A phenylalanine on one of the target's helices lies against the framework and the CDR1 and CDR2 loops of the starting nanobody. Nearby, the nanobody's CDR3 runs along a target strand, pairing with it backbone to backbone amid hydrophobic side chains and lysines. The target is a helix-hairpin-helix domain-containing protein from Flavobacteriales, possibly a single domain of it. All structures and outcomes described here are computed predictions about the interface, and none has been measured.

Target sequence: MPREKLTEEDLLKAGIGYSLIADTKYFSVKEIKNVFPNMKFNIDNIRDHPEIGRCVRVVDIEPMTDFDISIRKFNRKK

Starting nanobody sequence: QVQLVESGGGSVQAGGSLRLSCAASGVISDTDYMGWFRQAPGKQREFVAAISTGDGTTYYADSVKGRFTITRDNAKNTMYLQMDSLKPEDTAVYYCNAPNLLDDNIVREYWGQGTQVTVSS

A model of the two together, with the target as the first chain:
């Protein structure tokens, strides 16, 4: 089946909260998880913000694959 | 922070073998697996093989099953990819990968620099 990636624009359209640090957007972890629970977010930096909480610089957003789901469920049971 | 360094790439004739290594340094206790991806020119990066950091379960892309073997040396924090029966379509830059899971669906992935594998007919 075709996979549809999302972009930063999709996060903005969904109203995901963010803070700006050095002209880079860091998006709320809580809101990402709430609005996009079935997407895999690849990130490269983490910050903590007094108002937003944990926020992250997003590099890529892809649908969770069967492999992603399988490997995560397996390792969680440990 | 995790650093990954690949080695073992090179040029080989079709039907030949190569062994890739990926040495990890830093804290990798939170990673779910270590794995190999590859990217040929003009193509998207594709999954090749992975090995669970927990029980050592291995996973392979269909295109490499029976030809490639992934192993891990826990004492050295080093992962290996034994590539046998190589074909020209295996030509690519091979990257080792280790995820650091912040959450079930939020991941900080560590990548090596890549090592070139070239298979000639």
């Amino acid at each position: 089946m075709p996979r549809e990636k999302l972009t930063e624009e999709d996060l903005l359209k969904a109203g995901i909260g963010y803070s700006l640090i050095a002209d880079t957007k860091y998006f709320s972890v809580k809101e990402i998880k709430n609005v996009f629970p079935n997407m895999k977010f690849n990130i490269d930096n983490i910050r903590d913000h007094p108002e937003i909480g944990r926020c992250v610089r997003v590099v890529d957003i892809e649908p969770m694959t069967d492999f992603d789901i399988s490997i995560r469920k397996f390792n969680r049971k440990k | 922070q995790v650093q990954l360094v690949e080695s073992g790439g090179g040029s080989v004739q079709a039907g030949g073998s190569l062994r890739l290594s990926c040495a990890a340094s830093g804290v990798i206790s939170d990673t779910d697996y270590m794995g190999w991806f590859r990217q040929a020119p003009g193509k998207q990066r594709e999954f090749v093989a992975a090995i669970s950091t927990g029980d050592g379960t291995t996973y392979y892309a269909d295109s490499v099953k029976g030809r490639f073997t992934i192993t891990r040396d826990n004492a050295k924090n080093t992962m290996y990819l034994q590539m046998d029966s190589l074909k020209p379509e295996d030509t690519a830059v091979y990257y080792c990968n280790a995820p650091n899971l912040l959450d079930d669906n939020i991941v900080r992935e560590y990548w090596g620099q890549g090592t070139q594998v070239t298979v000639s007919s």

Residues are numbered sequentially along each chain, not by an antibody scheme. Each step makes several swaps in the nanobody and is compared with the working design, the best so far.

The Tyr33Asp + Leu102Ile + Asp104Gln variant is predicted to bind more avidly than the starting design. In CDR1, Tyr33 rests on the target's Phe67 and Ile71, whereas Asp33 forms a salt bridge with target Arg72. In CDR3, Ile102 keeps the leucine's contact with target Ile46 and adds Ile43. Gln104 gives up the aspartate's bonds to target Arg72 and Arg76, lying instead against Lys33 and pairing with the backbone of Asn75. The pose also shifts, bringing the binder's Asn97 and Pro99 to Arg72, so no one swap can take the credit. This variant becomes the working design.

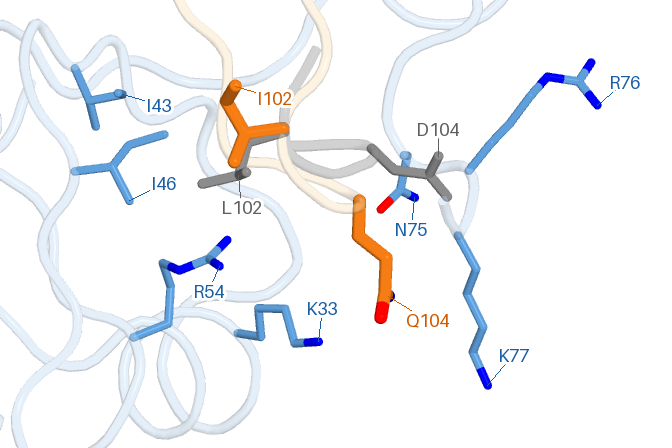
Asp104Gln and Leu102Ile, with old side chains in gray, new ones in orange, and target residues including Lys33, Ile43, Ile46 and Asn75 in blue. Here and below, any dashes link polar atoms that lie close in one sampled model; some don't hold up in repeat predictions, and the text doesn't count them.

The predicted verdict on Leu101Val + Gln104Gly + Val107Ala is greatly reduced binding. In the working design, Leu101 touches target Phe74 and Lys78, and Val107 sits against Lys40, Asn42 and Phe74 while its backbone pairs with the strand at Phe41 and Ile43. The variant has no reliable docked structure. Every swap shortens a side chain, and glycine loosens the loop, which may leave too little to hold CDR3 in place.

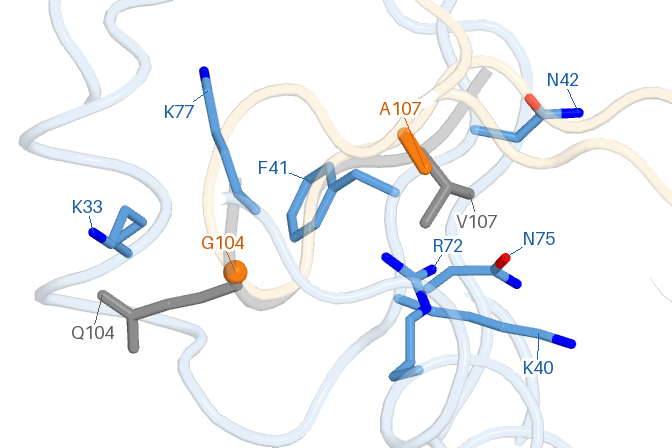
Val107Ala and Gln104Gly with target Lys33, Lys40, Asn42 and Asn75.

Leu101Gly + Val107Arg + Glu109Gln makes predicted binding far weaker. In the working design, Glu109 forms salt bridges with the target's Lys40 and Arg72. Glutamine cancels that charge, arginine adds a positive one beside Lys40, and glycine strips away the leucine's packing. An electrostatic mismatch is plausible, though the complex is too uncertain to show it.

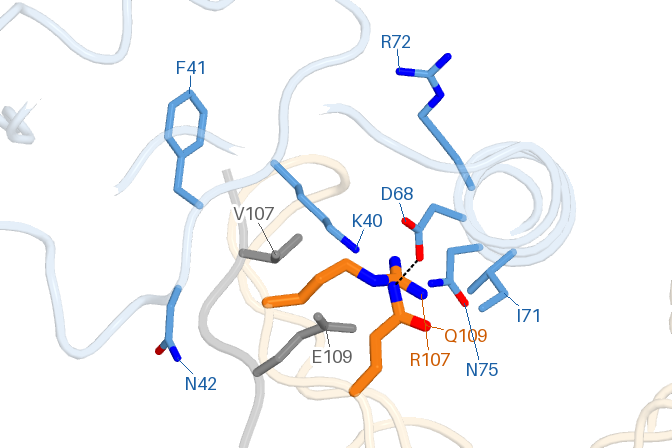
Val107Arg and Glu109Gln with target Lys40, Asn42 and Arg72.

As far as modelled binding goes, Ile106His + Val107Ile + Arg108Asn is strongly detrimental. The binder's Ile106 occupies a hydrophobic patch formed by target Val29, Ile32 and Ile43, and Arg108 also leans on Ile43. A polar imidazole would suit that patch poorly, but with no trustworthy pose its effect cannot be separated from those of its neighbours.

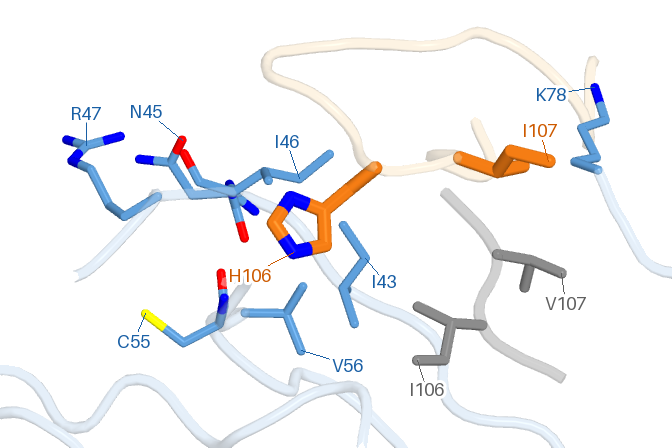
Val107Ile and Ile106His, superposed on the working design's pose, with target Ile43, Ile46 and Val56.

Predicted binding after Asp103Glu + Ile106Ser + Val107Tyr deteriorates sharply. Asp103 has a salt bridge to target Lys33, which glutamate could in principle keep. Serine, however, offers the hydrophobic patch little, and tyrosine brings a large ring to the strand pairing. These two seem the likelier causes, although no dependable arrangement of the chains emerges.

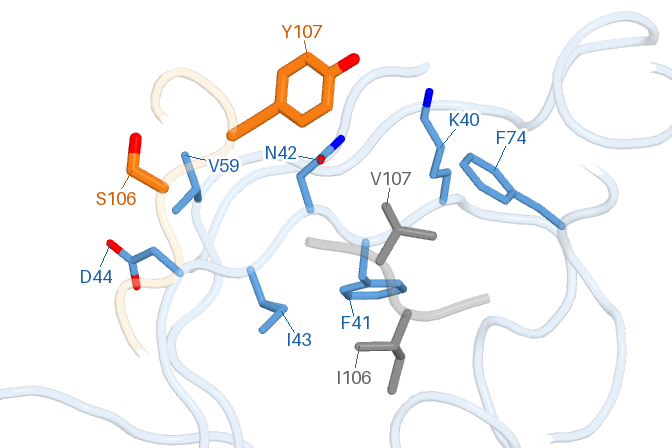
Val107Tyr and Ile106Ser, superposed on the working design's pose, with target Lys40, Phe41, Asn42 and Ile43.

What Asn97Gln + Ile106Thr + Arg108His is expected to do to binding is reduce it severely. The swaps lengthen the side chain that hydrogen bonds to target Arg72 and replace both residues that flank Val107 and touch target Ile43. Threonine keeps isoleucine's branching but is smaller and polar, so branching alone may not suffice at 106. The variant's own contacts remain unresolved.

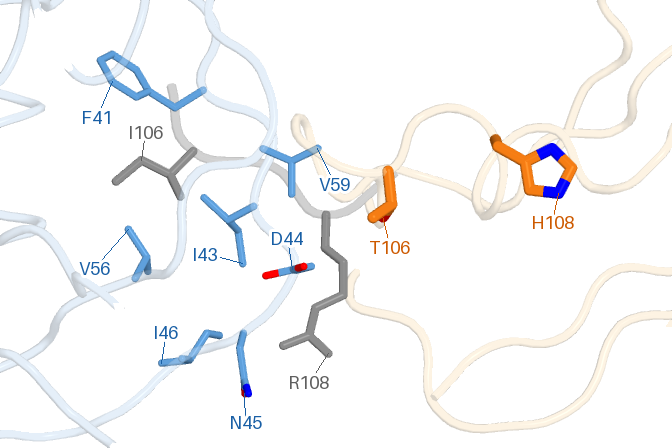
Ile106Thr and Arg108His, superposed on the working design's pose, with target Phe41, Ile43 and Asp44.

The Ile102Leu + Gln104His + Arg108Ile variant is predicted to bind far less avidly than the working design. Ile102 and Arg108 both meet target Ile43, and Gln104 lies by Lys33 and Asn75. Leucine at 102 was compatible with a docked complex at the start, which casts some suspicion on the other swaps, but the known contacts do not explain why this variant cannot be placed with confidence.

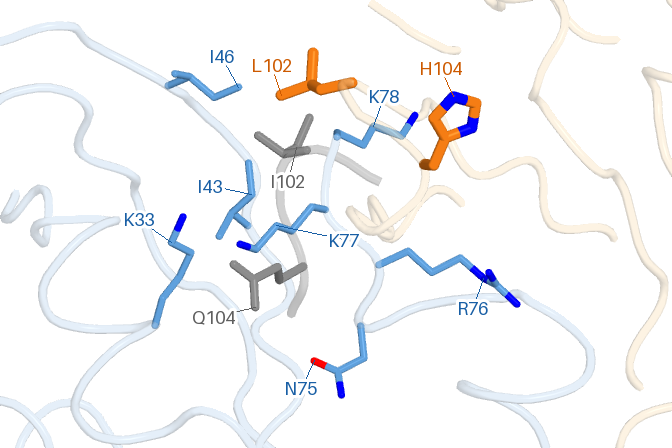
Gln104His and Ile102Leu, superposed on the working design's pose, with target Lys33, Ile43, Ile46 and Asn75.

The computed verdict on Asn97Pro + Asp103Tyr is much poorer binding. Proline cannot supply the asparagine's side-chain hydrogen bond to target Arg72 and may distort the base of CDR3, while tyrosine cannot form a salt bridge with target Lys33. Either loss could matter, and no credible pose is available to distinguish them.

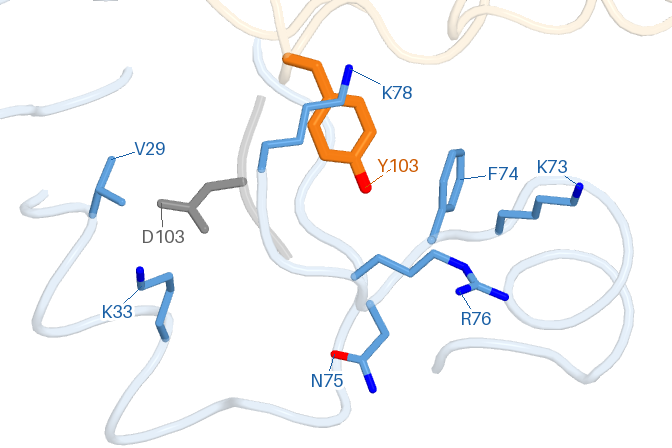
Asp103Tyr, superposed on the working design's pose, with target Val29, Lys33 and Asn75.

Asp32Thr + Ile106Phe + Glu109Gln makes modelled binding much weaker. The binder's Asp32 has no persistent contact to lose. Phenylalanine keeps position 106 hydrophobic but may fit badly among target Val29, Ile32 and Ile43, and glutamine again removes the charge facing Lys40 and Arg72. The docking is too uncertain to confirm either reading.

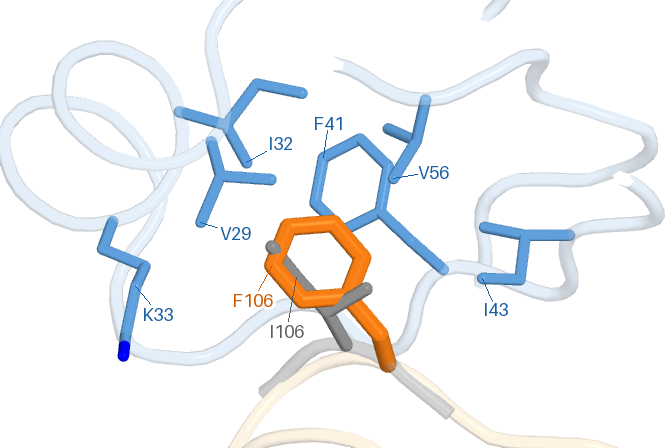
Ile106Phe with target Val29, Ile32, Phe41 and Ile43.

For predicted binding, Leu101Asp + Asn105Thr + Ile106Val is highly detrimental. The binder's Asn105 hydrogen bonds to the backbone of target Phe36 and Met39, a reach that the shorter threonine probably lacks. Aspartate puts a charge where leucine met target Phe74, and valine trims the side chain in the hydrophobic patch. Again the chains find no convincing fit, and the working design stands.

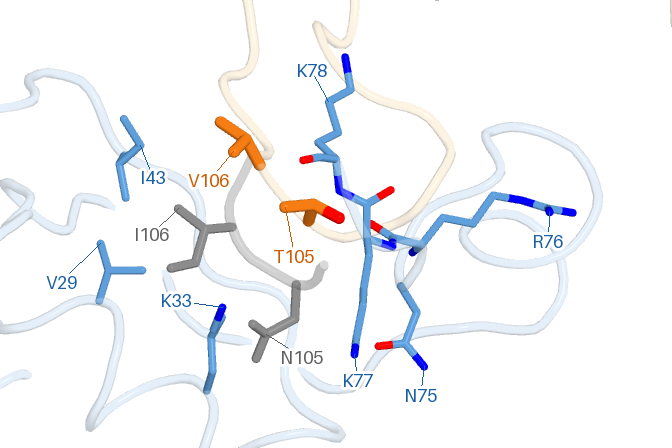
Asn105Thr and Ile106Val, superposed on the working design's pose, with target Val29, Lys33 and Ile43.

Binding after Pro99Leu + Arg108Tyr is predicted to improve. Leu99 keeps the proline's contacts with target Arg72 and Phe74. Where Arg108 touched only Ile43, the tyrosine ring spreads over target Ile43, Asp44 and Ile46, and the binder's Asn105 gains a contact with Met64. Broader packing could account for the gain, as could releasing the proline's constraint on the loop. Both swaps enter the working design.

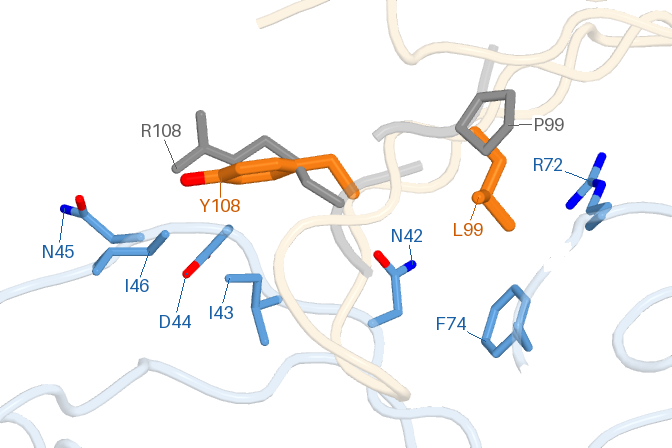
Arg108Tyr and Pro99Leu with target Ile43, Asp44, Ile46, Arg72 and Phe74.

What Asn105Pro + Glu109Thr does to computed binding is reduce it drastically. Proline has neither the side-chain amide that reaches target Phe36 and Met39 nor a backbone NH, and it sits where the loop pairs with Phe41. Threonine forfeits the salt bridges to target Lys40 and Arg72. No reliable complex results, perhaps because both ends of the paired segment are disturbed together.

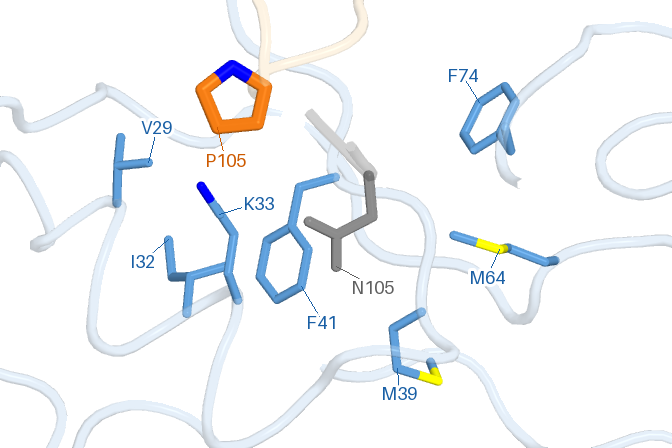
Asn105Pro, superposed on the working design's pose, with target Met39, Phe41 and Met64.

The Asp33Tyr + Gln104Asp + Tyr108Arg variant is expected to bind more avidly than the working design. All three swaps restore starting residues, and the pose shifts. Asp33, by now only grazing target Arg72, gives way to a tyrosine that lies on Phe67 and Ile71. Asp104 keeps the contact with target Lys33 and adds a backbone hydrogen bond to Arg72, while Arg108 retreats to Ile43 alone. Elsewhere, the binder's Tyr59 meets Phe67, Leu101 meets Ile71, and framework Arg45 forms a salt bridge with target Glu62. The binder's Phe37 leaves Phe67, and its Asn97 and Leu99 leave Arg72. The swaps are carried forward, and their success suggests that residues in a winning combination need not each have helped.

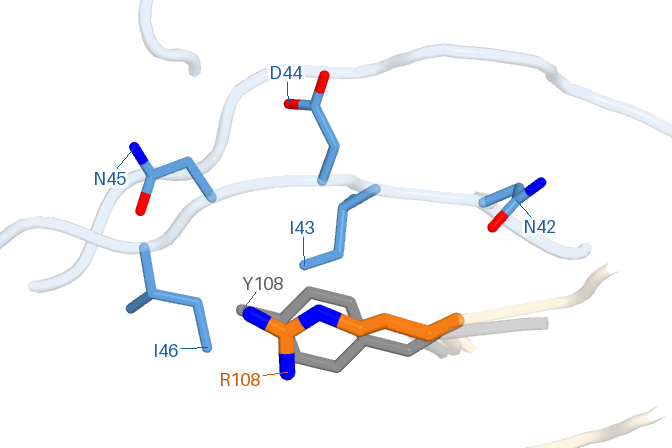
Tyr108Arg with target Asn42, Ile43, Asp44 and Ile46.

The predicted verdict on Leu99Met + Ile106Val + Glu109Thr is reduced binding. Met99 settles on target Phe67, which the leucine only brushed. Val106 keeps target Ile43 but exchanges Phe41 for Val56, and Thr109 hydrogen bonds to Asn42 without the salt bridge to Lys40. The binder's Arg45 also loses Glu62, and Asp104 loses Arg72. These polar losses apparently outweigh the methionine's packing.

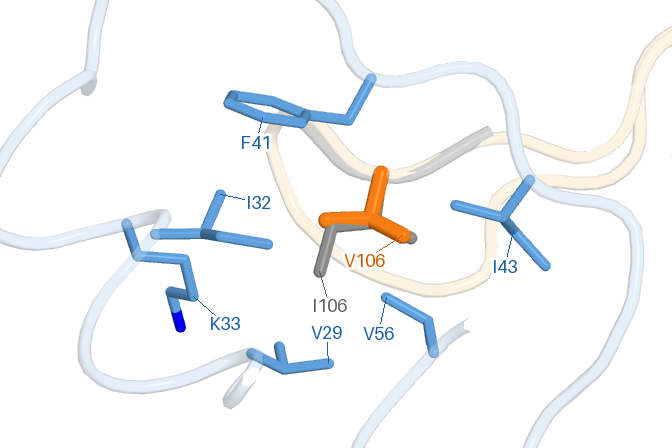
Ile106Val with target Phe41, Ile43 and Val56.

Leu99Ile + Asn100Arg makes predicted binding weaker. Leu99 skims target Phe67, Asp68 and Ile71, Ile99 skims only Asp68, and neither residue at 100 holds a lasting contact. The binder's Ile102, however, slips off target Ile43. The effect may therefore be indirect, passing through the shape of CDR3.

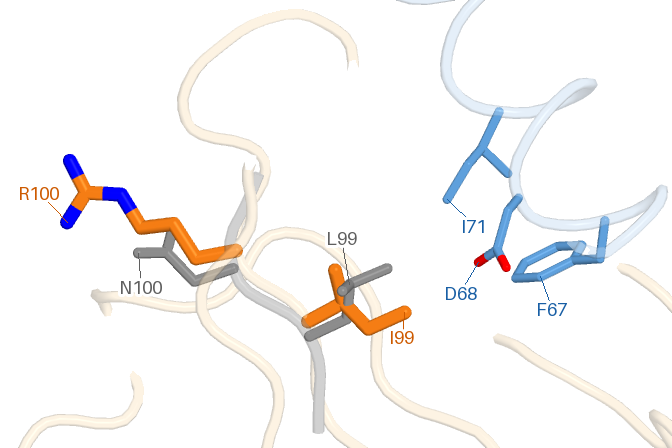
Leu99Ile and Asn100Arg with target Phe67, Asp68 and Ile71.

As far as expected binding goes, Tyr33Phe + Asp104Ser + Glu109Phe is very detrimental. Phe33 keeps target Phe67 and Ile71 and adds Phe74, but Ser104 lets go of Lys33 and Arg72, and Phe109 merely rests on Asn42, with no bridge to Lys40. The binder's Leu101 and Asn105 gain contacts, while Arg45 parts from Glu62, Ile102 from Ile46, and Asp103 stops packing on Lys33. Added aromatic surface seems a poor substitute for acidic residues facing lysines.

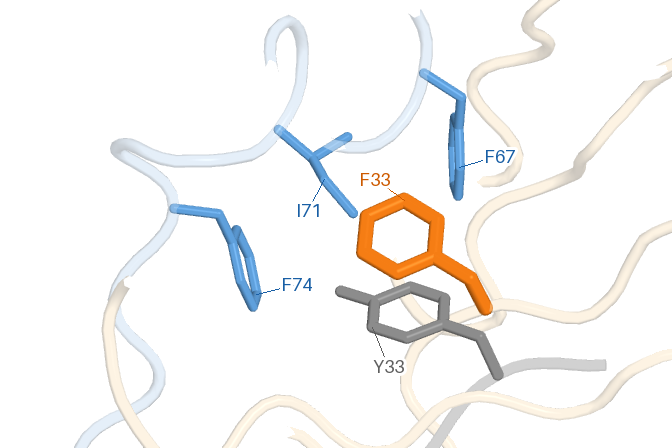
Tyr33Phe with target Phe67, Ile71 and Phe74.

Modelled binding after Leu101Pro + Glu109Arg deteriorates greatly. Proline scarcely reaches target Ile71, on which the leucine rested, and the binder's Asp104 loses its bond to Arg72. Glu109 lay near the like-charged target Asp68, and arginine turns that into a salt bridge, but it now confronts the positive Lys40. The exchange appears unfavourable, though the proline may share the blame.

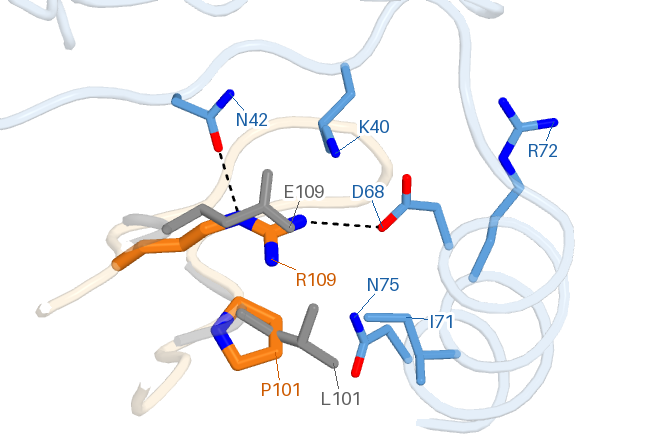
Glu109Arg and Leu101Pro with target Lys40, Asn42, Asp68 and Ile71.

What Tyr59Trp + Glu109Lys is predicted to do to binding is reduce it. In CDR2, Trp59 keeps target Phe67 but trades Ile71 for Phe74. The binder's Tyr33 moves from Phe67 towards Phe74 and Asn75, Thr57 gains Phe74, Leu101 leaves Ile71, and Arg45 loses Glu62. Lys109 finds a salt bridge with target Asp60 yet sits close to Lys40. As with arginine, a new acidic partner does not seem to make up for opposing that lysine.

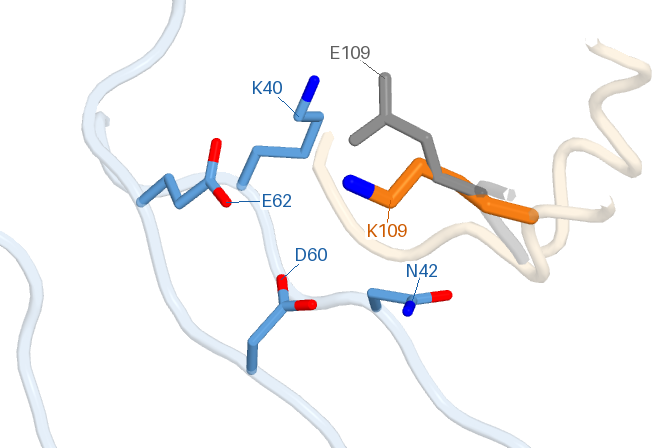
Glu109Lys with target Lys40, Asn42, Asp60 and Glu62.

The Leu101Phe + Asn105Thr variant is predicted to bind less avidly than the working design. Phe101 keeps target Ile71 and adds Asn75. Thr105 preserves the backbone pairing with target Phe41 and touches Pro37 and Met64, but the hydrogen bonds to Phe36 and Met39 disappear, as does the bond from the binder's Asp104 to Arg72. Those bonds are probably worth more than the added packing.

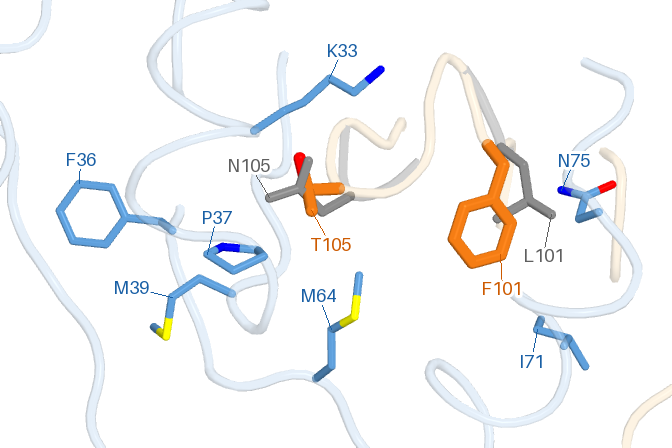
Asn105Thr and Leu101Phe with target Phe36, Pro37, Met39, Met64 and Ile71.

The best design overall is the one reached with Asp33Tyr + Gln104Asp + Tyr108Arg. It is predicted to bind far better than the start, with a confidently modelled interface, yet differs from it only by Pro99Leu + Leu102Ile. Ile102 widens the hydrophobic contact, whereas Leu99 hardly meets the target and may act through loop shape.

Final nanobody sequence: QVQLVESGGGSVQAGGSLRLSCAASGVISDTDYMGWFRQAPGKQREFVAAISTGDGTTYYADSVKGRFTITRDNAKNTMYLQMDSLKPEDTAVYYCNALNLIDDNIVREYWGQGTQVTVSS

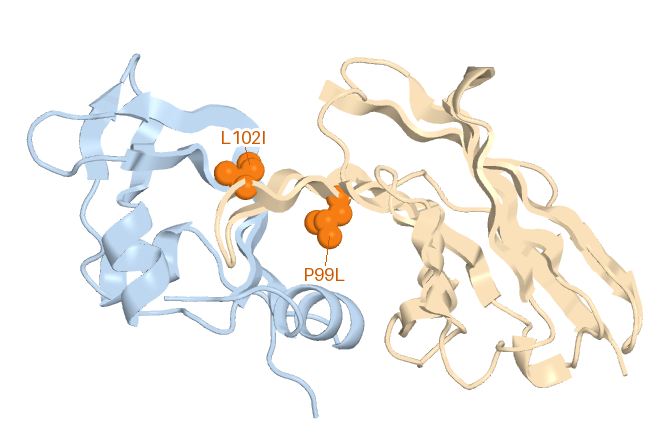
The final complex, with the target in pale blue, the binder in pale orange, and side chains that differ from the start as orange spheres.

The predictions favour a binder whose CDR3 pairs with the target strand at Phe41 and Ile43, with the caveat that no swap was tested alone. Along that segment they favour asparagine at 105 for the backbone of target Phe36 and Met39, isoleucine at 106 against Phe41 and Ile43, and a compact valine at 107. Isoleucine at 102 covers target Ile43 and Ile46, while position 108 accommodates arginine or tyrosine. Acidic residues suit the target's lysines, with Asp103 and Asp104 at Lys33 and Glu109 at Lys40, and framework Arg45 complements target Glu62. On the helix, target Phe67 and Ile71 are best served by the binder's aromatic Tyr33, Phe47 and Tyr59, together with Ala50 and Leu101. The predictions disfavour neutral or positive residues at 109, polar or resized side chains at 106 and 107, proline or glycine substitutions in the contacting stretch of CDR3, and extra packing gained at the cost of existing hydrogen bonds and salt bridges.